Side-chain recognition between a minibinder and a DUF2508 protein

The target is a DUF2508 domain-containing protein from Bacillales.

Target sequence: MGWLNGLRRQNGKEQEEAQEEHWDVFTEVRKAHMEWERAHLMFDEAVGQDQIDYAIFILEAAERKYQIHLKHAKRIGLNRDRL

Starting minibinder: QSIPEIVLRGIERTVRAFRRTGDLSRALKRQYRKVRRQLRAMEGVTPEQEVQALSAVISAARHLAALIELRDAQQ

Co-folded model of the target and the binder:
């Protein structure tokens, strides 16, 4: 009797962990996209070569982060419509 | 006008402005903003498509500018 309860708890825990991973990845994709949108404020305000170069670097980093998280989401089968 | 056409024109204008002025950063800022505005005026452009298109403008224009500088340095 006790080992059956252990199997049910282990199976439920594995499902909960999978759902938490999917939610974490979904959240990171949306967060990365919002960070990319915020980086545009710096870009819009940048003047002169140095400020523009820095702002472009920040935009490229934000885009790369978004693509990394999006790649992870696709690998684990997250629905593109929710992203 | 399609997303690929908007991106290609943005790259071409950036490189043309770079060749004229030598200032890639200013050329990128001007054309990146124009491309973003054009994409935002279209219906049905997803966040992924917008990020991909704008990334392509920066990446391709920087790559072409680097190739132009390398060729010129070999003279």
């Amino acid at each position: 009797m006790g080992w059956l309860n252990g199997l049910r708890r282990q199976n439920g825990k594995e499902q909960e962990e999978a759902q938490e991973e999917h939610w974490d990845v979904f959240t990171e994709v949306r967060k990365a996209h919002m960070e990319w949108e915020r980086a545009h404020l710096m870009f819009d305000e940048a003047v002169g070569q140095d400020q523009i170069d820095y702002a472009i670097f920040i935009l490229e980093a934000a885009e790369r982060k978004y693509q990394i998280h999006l790649k992870h989401a696709k690998r684990i089968g997250l629905n593109r419509d929710r992203l | 006008q399609s997303i690929p056409e908007i991106v290609l024109r943005g790259i071409e204008r950036t490189v043309r402005a770079f060749r004229r002025t030598g200032d890639l950063s200013r050329a990128l800022k001007r054309q990146y903003r124009k491309v973003r505005r054009q994409l935002r005026a279209m219906e049905g452009v997803t966040p992924e498509q917008e990020v991909q298109a704008l990334s392509a403008v920066i990446s391709a224009a920087r790559h072409l500018a680097a190739l132009i500088e390398l060729r010129d340095a070999q003279q």

Every structure and every verdict on binding here comes from computation, and none from experiment.

The first mutant changes binder Leu28 to Ala and Glu48 to Arg. The leucine rests on target Ile56, while the glutamate lies against target Leu70 and forms salt bridges with Lys74 and Arg80. Predicted binding is greatly reduced from that of the starting design, which remains the running best. No reliable pose emerges. Arginine probably meets repulsion from the two basic residues, and alanine offers less nonpolar surface, but the two effects cannot be separated.

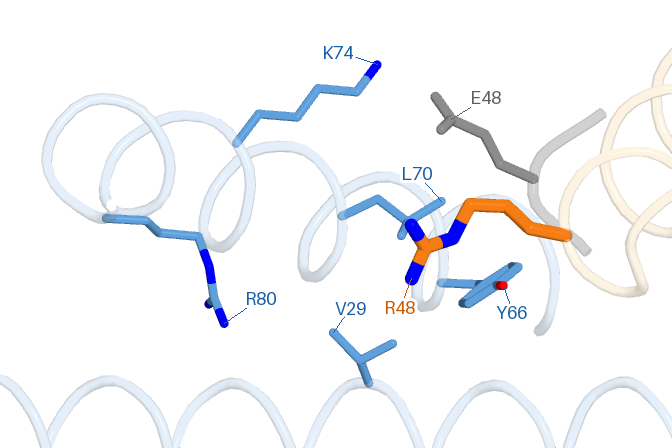
Binder Glu48 to Arg, with the old side chain gray, the new one orange, and target residues including Leu70, Lys74 and Arg80 blue. In every panel, a dashed line is a polar contact in that particular model; the discussion ignores those that don't recur across predictions.

The next mutant combines binder Tyr32 to Gln with Arg40 to Asn, both in the second helix. The tyrosine hydrogen-bonds to target His40 and nestles among His40, Phe43 and Leu59, and the arginine pairs with target Glu37. The mutant is far inferior by the score and cannot be placed with confidence. It gives up both an aromatic ring and a charge pair, and either loss could matter.

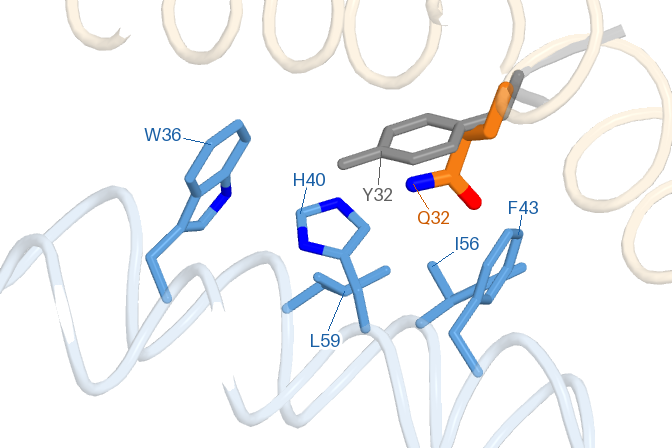
Binder Tyr32 to Gln, laid onto the earlier pose, near target His40, Phe43 and Leu59.

In the binder's third helix, Val51 to Ala is tried with Leu54 to Phe. Both original residues touch target Trp36, and the valine also meets target Glu63 and Tyr66. The predicted effect is strongly negative, and the pose is uncertain. Shrinking one side chain while enlarging its neighbor may spoil the fit around the tryptophan, even though both stay nonpolar.

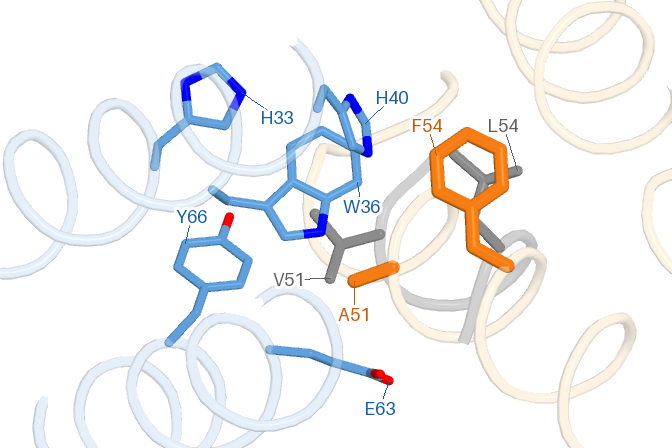
Binder Val51 to Ala and Leu54 to Phe, with target Trp36, Glu63 and Tyr66.

Binder Arg36 to Gln alters a residue that forms a salt bridge with target Glu37 and both leans on and hydrogen-bonds to target His40. Predicted binding is sharply reduced, leaving no dependable model of the complex. The shorter, neutral, polar glutamine plausibly replaces neither the charge of arginine nor the packing of its long stem.

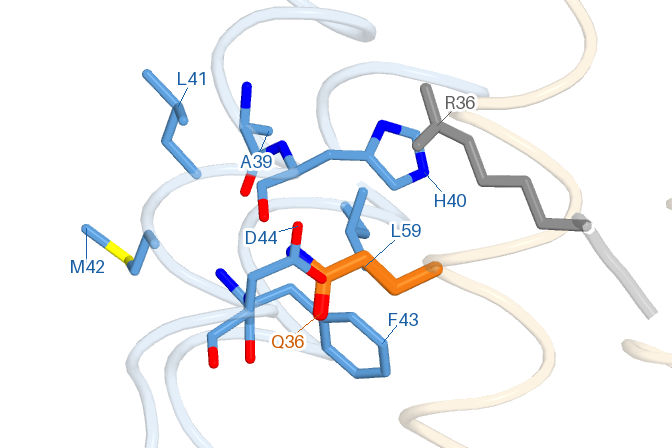
Binder Arg36 to Gln, laid onto the earlier pose, near target His40, Phe43 and Asp44.

Binder Arg62 to Gln makes the same exchange in the third helix, where the arginine pairs with target Glu60. By the score, this mutant is far inferior to the running best. Its contacts cannot be read reliably, but the likely cost is the salt bridge, which a neutral amide cannot form.

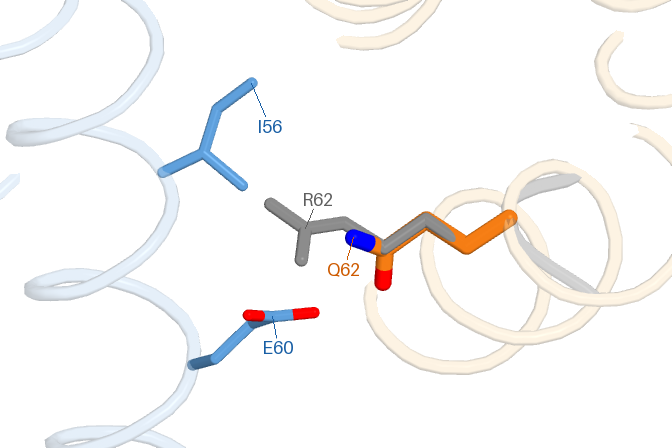
Binder Arg62 to Gln, laid onto the earlier pose, beside target Ile56 and Glu60.

Another mutant joins binder Ser25 to Thr with Val51 to Asn. The serine sits against target Gln49 and Ile52 and hydrogen-bonds to Asp53, while the valine lies among target Trp36, Glu63 and Tyr66. The predicted effect is negative, and no trustworthy pose results. Burying an amide between aromatic rings may be costly, or the added methyl group of threonine may crowd its site.

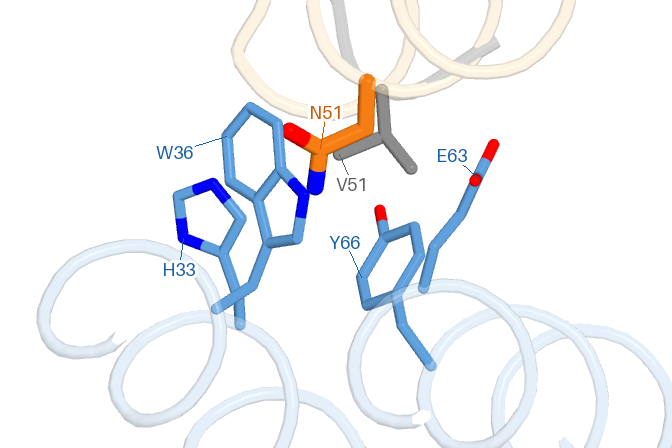
Binder Val51 to Asn, laid onto the earlier pose, among target Trp36, Glu63 and Tyr66.

Binder Ser25 to His comes next, together with Lys29 to Asn. The serine is the partner of target Asp53, and the lysine runs along target Phe43 and Ile52 to hydrogen-bond with the backbone of Ala46. Predicted binding is much reduced, and the binder's placement is unresolved. Histidine may be too bulky for the serine's site, and asparagine too short to span the lysine's.

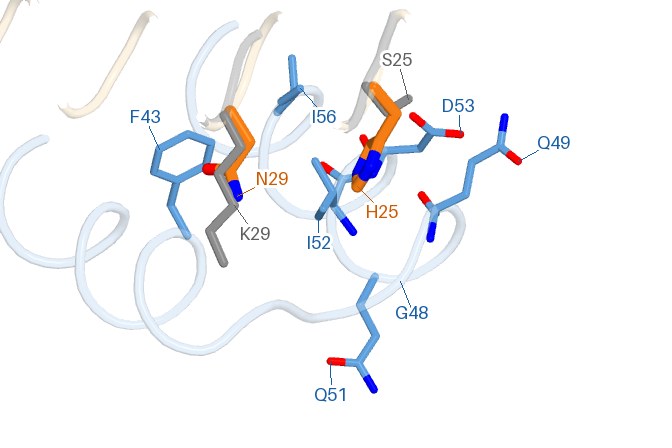
Binder Ser25 to His and Lys29 to Asn, laid onto the earlier pose, with target Phe43, Gln49, Ile52 and Asp53.

Binder Tyr32 to Gln now appears alone, replacing the ring that contacts target His40, Phe43 and Leu59. The predicted effect is strongly negative, again without a credible pose. This edit is therefore damaging even with binder Arg40 intact. Glutamine can still form hydrogen bonds, which suggests that the site depends on the breadth or reach of the aromatic side chain.

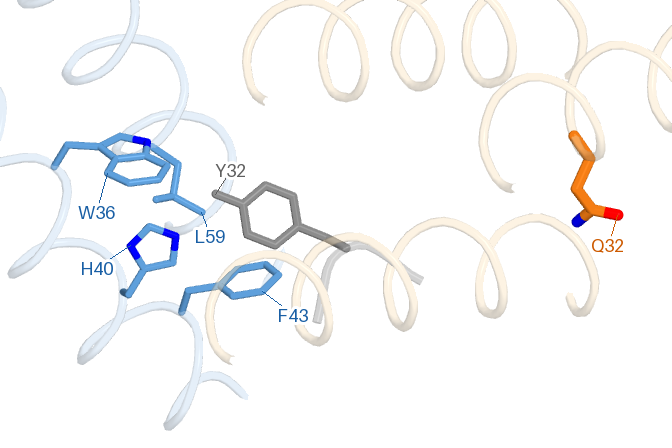
Binder Tyr32 to Gln, laid onto the earlier pose, with target Trp36, His40, Phe43 and Leu59.

The following mutant carries binder Arg26 to Glu and Pro47 to Asn. The arginine only grazes target Ile52, and the proline rests on target His33. Predicted binding is greatly improved, and both edits pass into a new running best. Binder Asn47 keeps the histidine contact, reaches target Leu83 and hydrogen-bonds to its backbone, while Glu26 remains marginal. Binder Arg33 trades its contact with target Phe43 for a bond to the Asp44 backbone, and the packing of binder Leu28 and the hydrogen bond of Tyr32 lapse. The new hold on the target's C-terminus is a plausible cause, although the charge reversal may contribute.

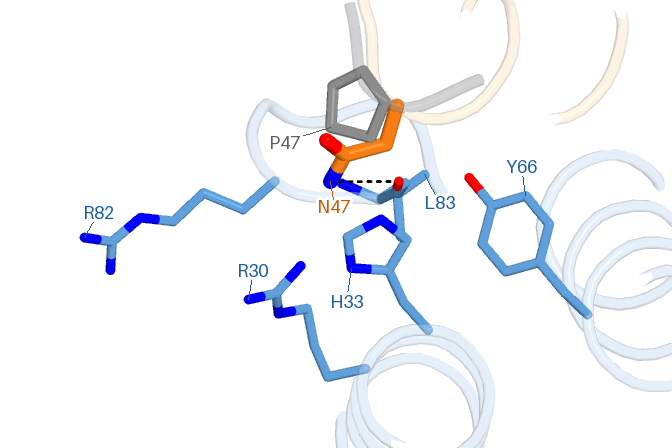
Binder Pro47 to Asn, with target His33, Arg82 and Leu83.

On this background, binder Arg62 to Leu replaces a side chain that touches target Ile56 and pairs with Glu60. The result is far inferior by the score. Leucine makes only glancing contact with the glutamate. Since polar and nonpolar neutral replacements both fare poorly, the site probably calls for a long, positively charged residue.

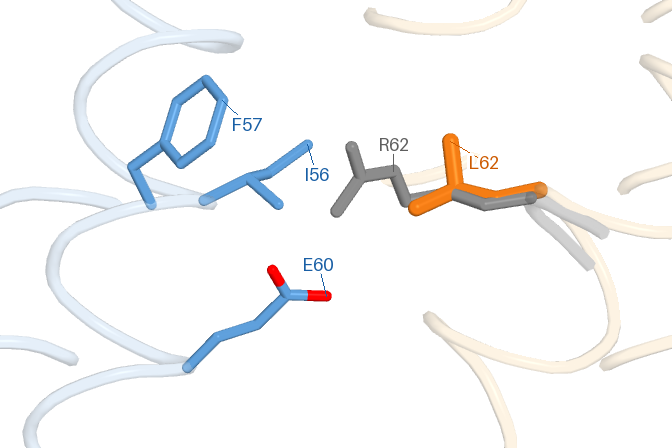
Binder Arg62 to Leu, near target Ile56, Phe57 and Glu60.

Binder Gln31 to Glu and His63 to Arg change two residues with no lasting contact with the target. The predicted effect is positive, and both edits join the running best. Neither new residue engages the target. Elsewhere, binder Leu28 and Ile58 gain contact with target Ile56 and binder Tyr32 regains its bond to target His40, while binder Arg33 and Arg36 lose hydrogen bonds. An indirect influence on the helices is possible, but the contacts do not establish a cause.

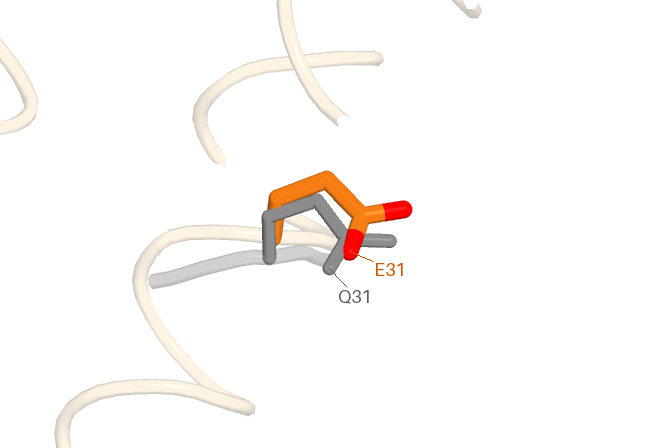
Binder Gln31 to Glu, with no target residue near enough to draw.

Binder Glu48 to Asp shortens a residue that lies on target Leu70, pairs with Lys74 and hydrogen-bonds through its backbone to Tyr66. Predicted binding is greatly reduced. Yet aspartate keeps all these interactions and adds a salt bridge to target Arg80, so the contacts do not explain the loss. The extra methylene of glutamate may simply allow better geometry.

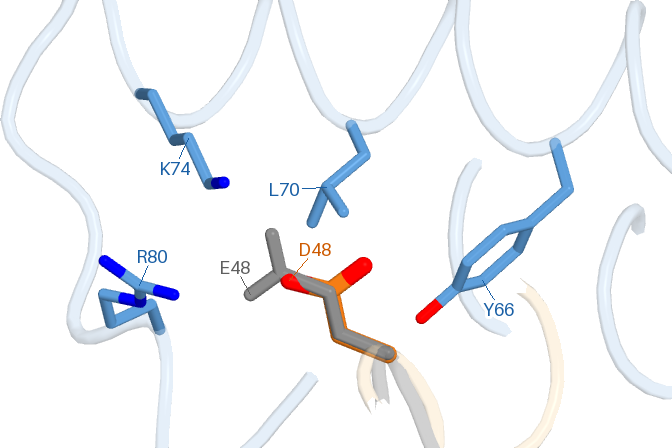
Binder Glu48 to Asp, with target Tyr66, Leu70, Lys74 and Arg80.

Binder Leu64 to Ala trims a residue that makes no persistent contact with the target. This mutant is superior by the score and becomes the running best. The alanine also stays clear of the target, and the contacts offer no explanation. Any benefit presumably arises within the binder's own fold.

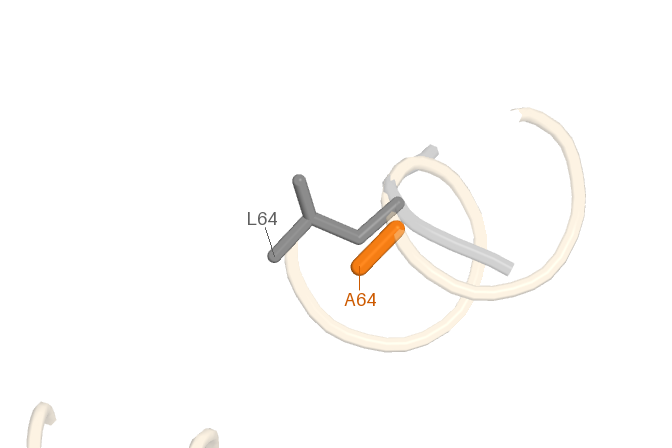
Binder Leu64 to Ala, with no target residue within drawing distance.

Binder Arg36 to His returns to the residue that pairs with target Glu37 and lies against His40. The predicted effect is strongly negative. The new ring touches and hydrogen-bonds to target His40, but the salt bridge is gone. Binder Tyr32 also loses its bond to that histidine, and binder Asp23 lets go of target Gln49. A short, rigid ring seems a poor substitute for a flexible chain here.

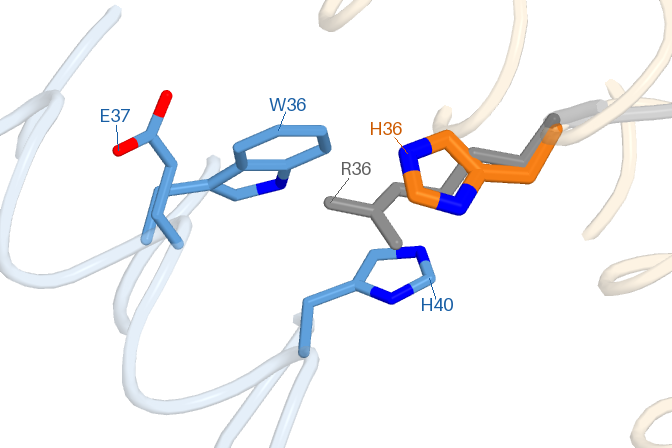
Binder Arg36 to His, beside target Trp36, Glu37 and His40.

Binder Arg36 to Met is then paired with Arg63 to Val. The former arginine contacts target Glu37 and His40, and the latter has no regular partner on the target. Predicted binding is essentially unchanged, and the running best keeps both arginines. Methionine lacks the salt bridge but settles against target Trp36 and His40, while binder Arg33 slips off target Phe43. Set beside glutamine and histidine, this suggests that a flexible nonpolar chain can make up for the lost charge, although a contribution from the valine cannot be excluded.

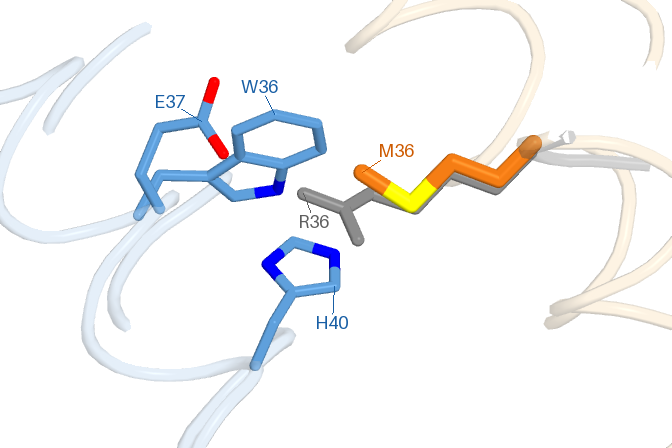
Binder Arg36 to Met, beside target Trp36, Glu37 and His40.

Binder Asn47 to Pro restores the starting residue, this time alongside Val51 to Phe. The asparagine touches target His33 and Leu83, and the valine touches target Trp36, Glu63 and Tyr66. By the score the mutant is far inferior. The binder shifts, the proline has no stable contact, and the phenylalanine lies against target Trp36, Glu37 and His40. Farther off, binder Asp23 and Ser25 lose target Gln49, and new polar contacts elsewhere do not compensate. The ring is probably too large for the valine's niche, though losing the asparagine may also count.

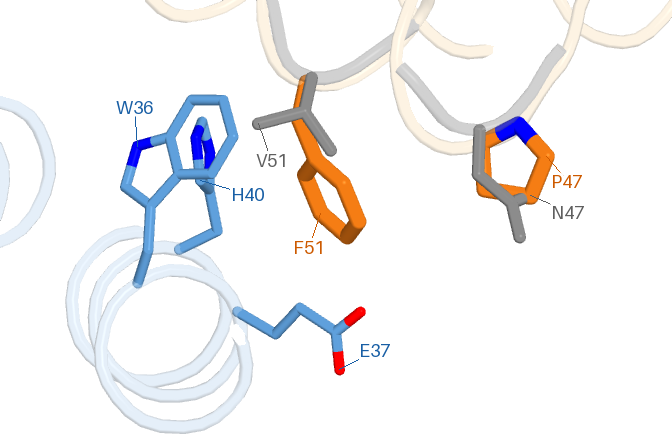
Binder Val51 to Phe and Asn47 to Pro, with the old binder laid onto the new pose, near target Trp36, Glu37 and His40.

Binder Leu54 to His changes another residue that rests on target Trp36. Predicted binding is reduced. Histidine still touches the tryptophan, but target Asp53 exchanges its hydrogen bond with binder Ser25 for a salt bridge with binder Arg62, and binder Arg33 leaves target Phe43. The polar ring likely covers the indole less well than leucine does.

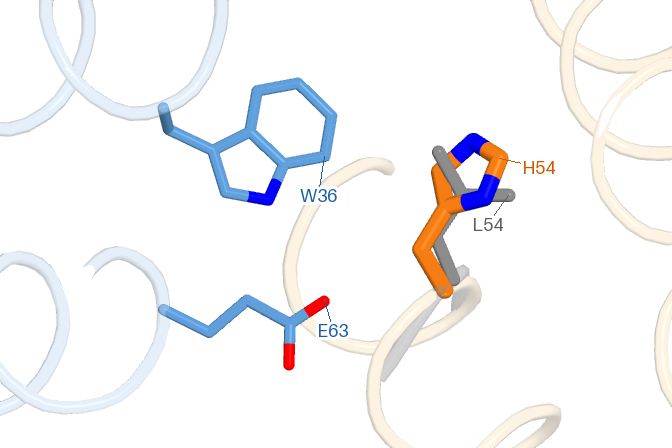
Binder Leu54 to His, with target Trp36 and Glu63.

The best design overall carries Arg26 to Glu, Gln31 to Glu, Pro47 to Asn, His63 to Arg and Leu64 to Ala, and is far superior to the start by the score.

Its sequence: QSIPEIVLRGIERTVRAFRRTGDLSEALKREYRKVRRQLRAMEGVTNEQEVQALSAVISAARRAAALIELRDAQQ

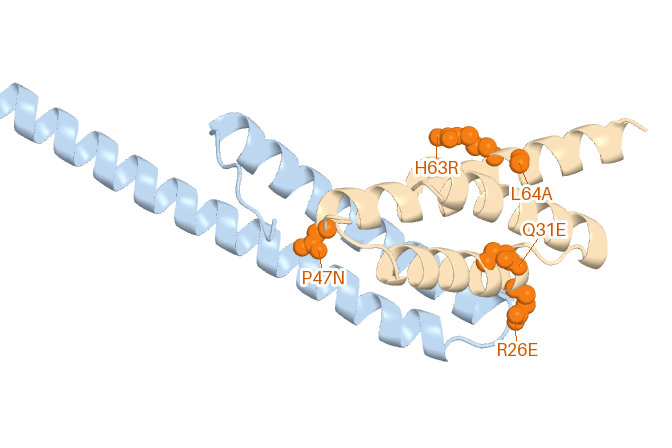
The final complex, with the target pale blue, the binder pale orange and the side chains that differ from the start as orange spheres.

The predictions favor a binder that presents two helices with closely fitted nonpolar side chains. An aromatic Tyr32 suits the target patch of His40, Phe43 and Leu59, and medium-sized aliphatic residues at binder positions 51 and 54 suit target Trp36. Binder Leu28 and Ile58 cover target Ile56. A small Ser25 and a long Lys29 fit beside target Ile52, and binder Asn47 reaches target Leu83, although the evidence for these three comes only from paired edits.

Around this core, the predictions favor complementary charges with enough reach: glutamate at binder position 48 for target Lys74, and arginine at binder position 62 for target Glu60. Binder position 36 takes arginine and appears to tolerate methionine, but not glutamine or histidine. The changes to avoid are removing the ring of binder Tyr32, shortening or reversing the charge of Glu48, neutralizing Arg62, putting a polar ring in place of Leu54, and probably altering the size or polarity of Val51. Positions outside the interface also deserve attention, since edits there can improve predicted binding without touching the target.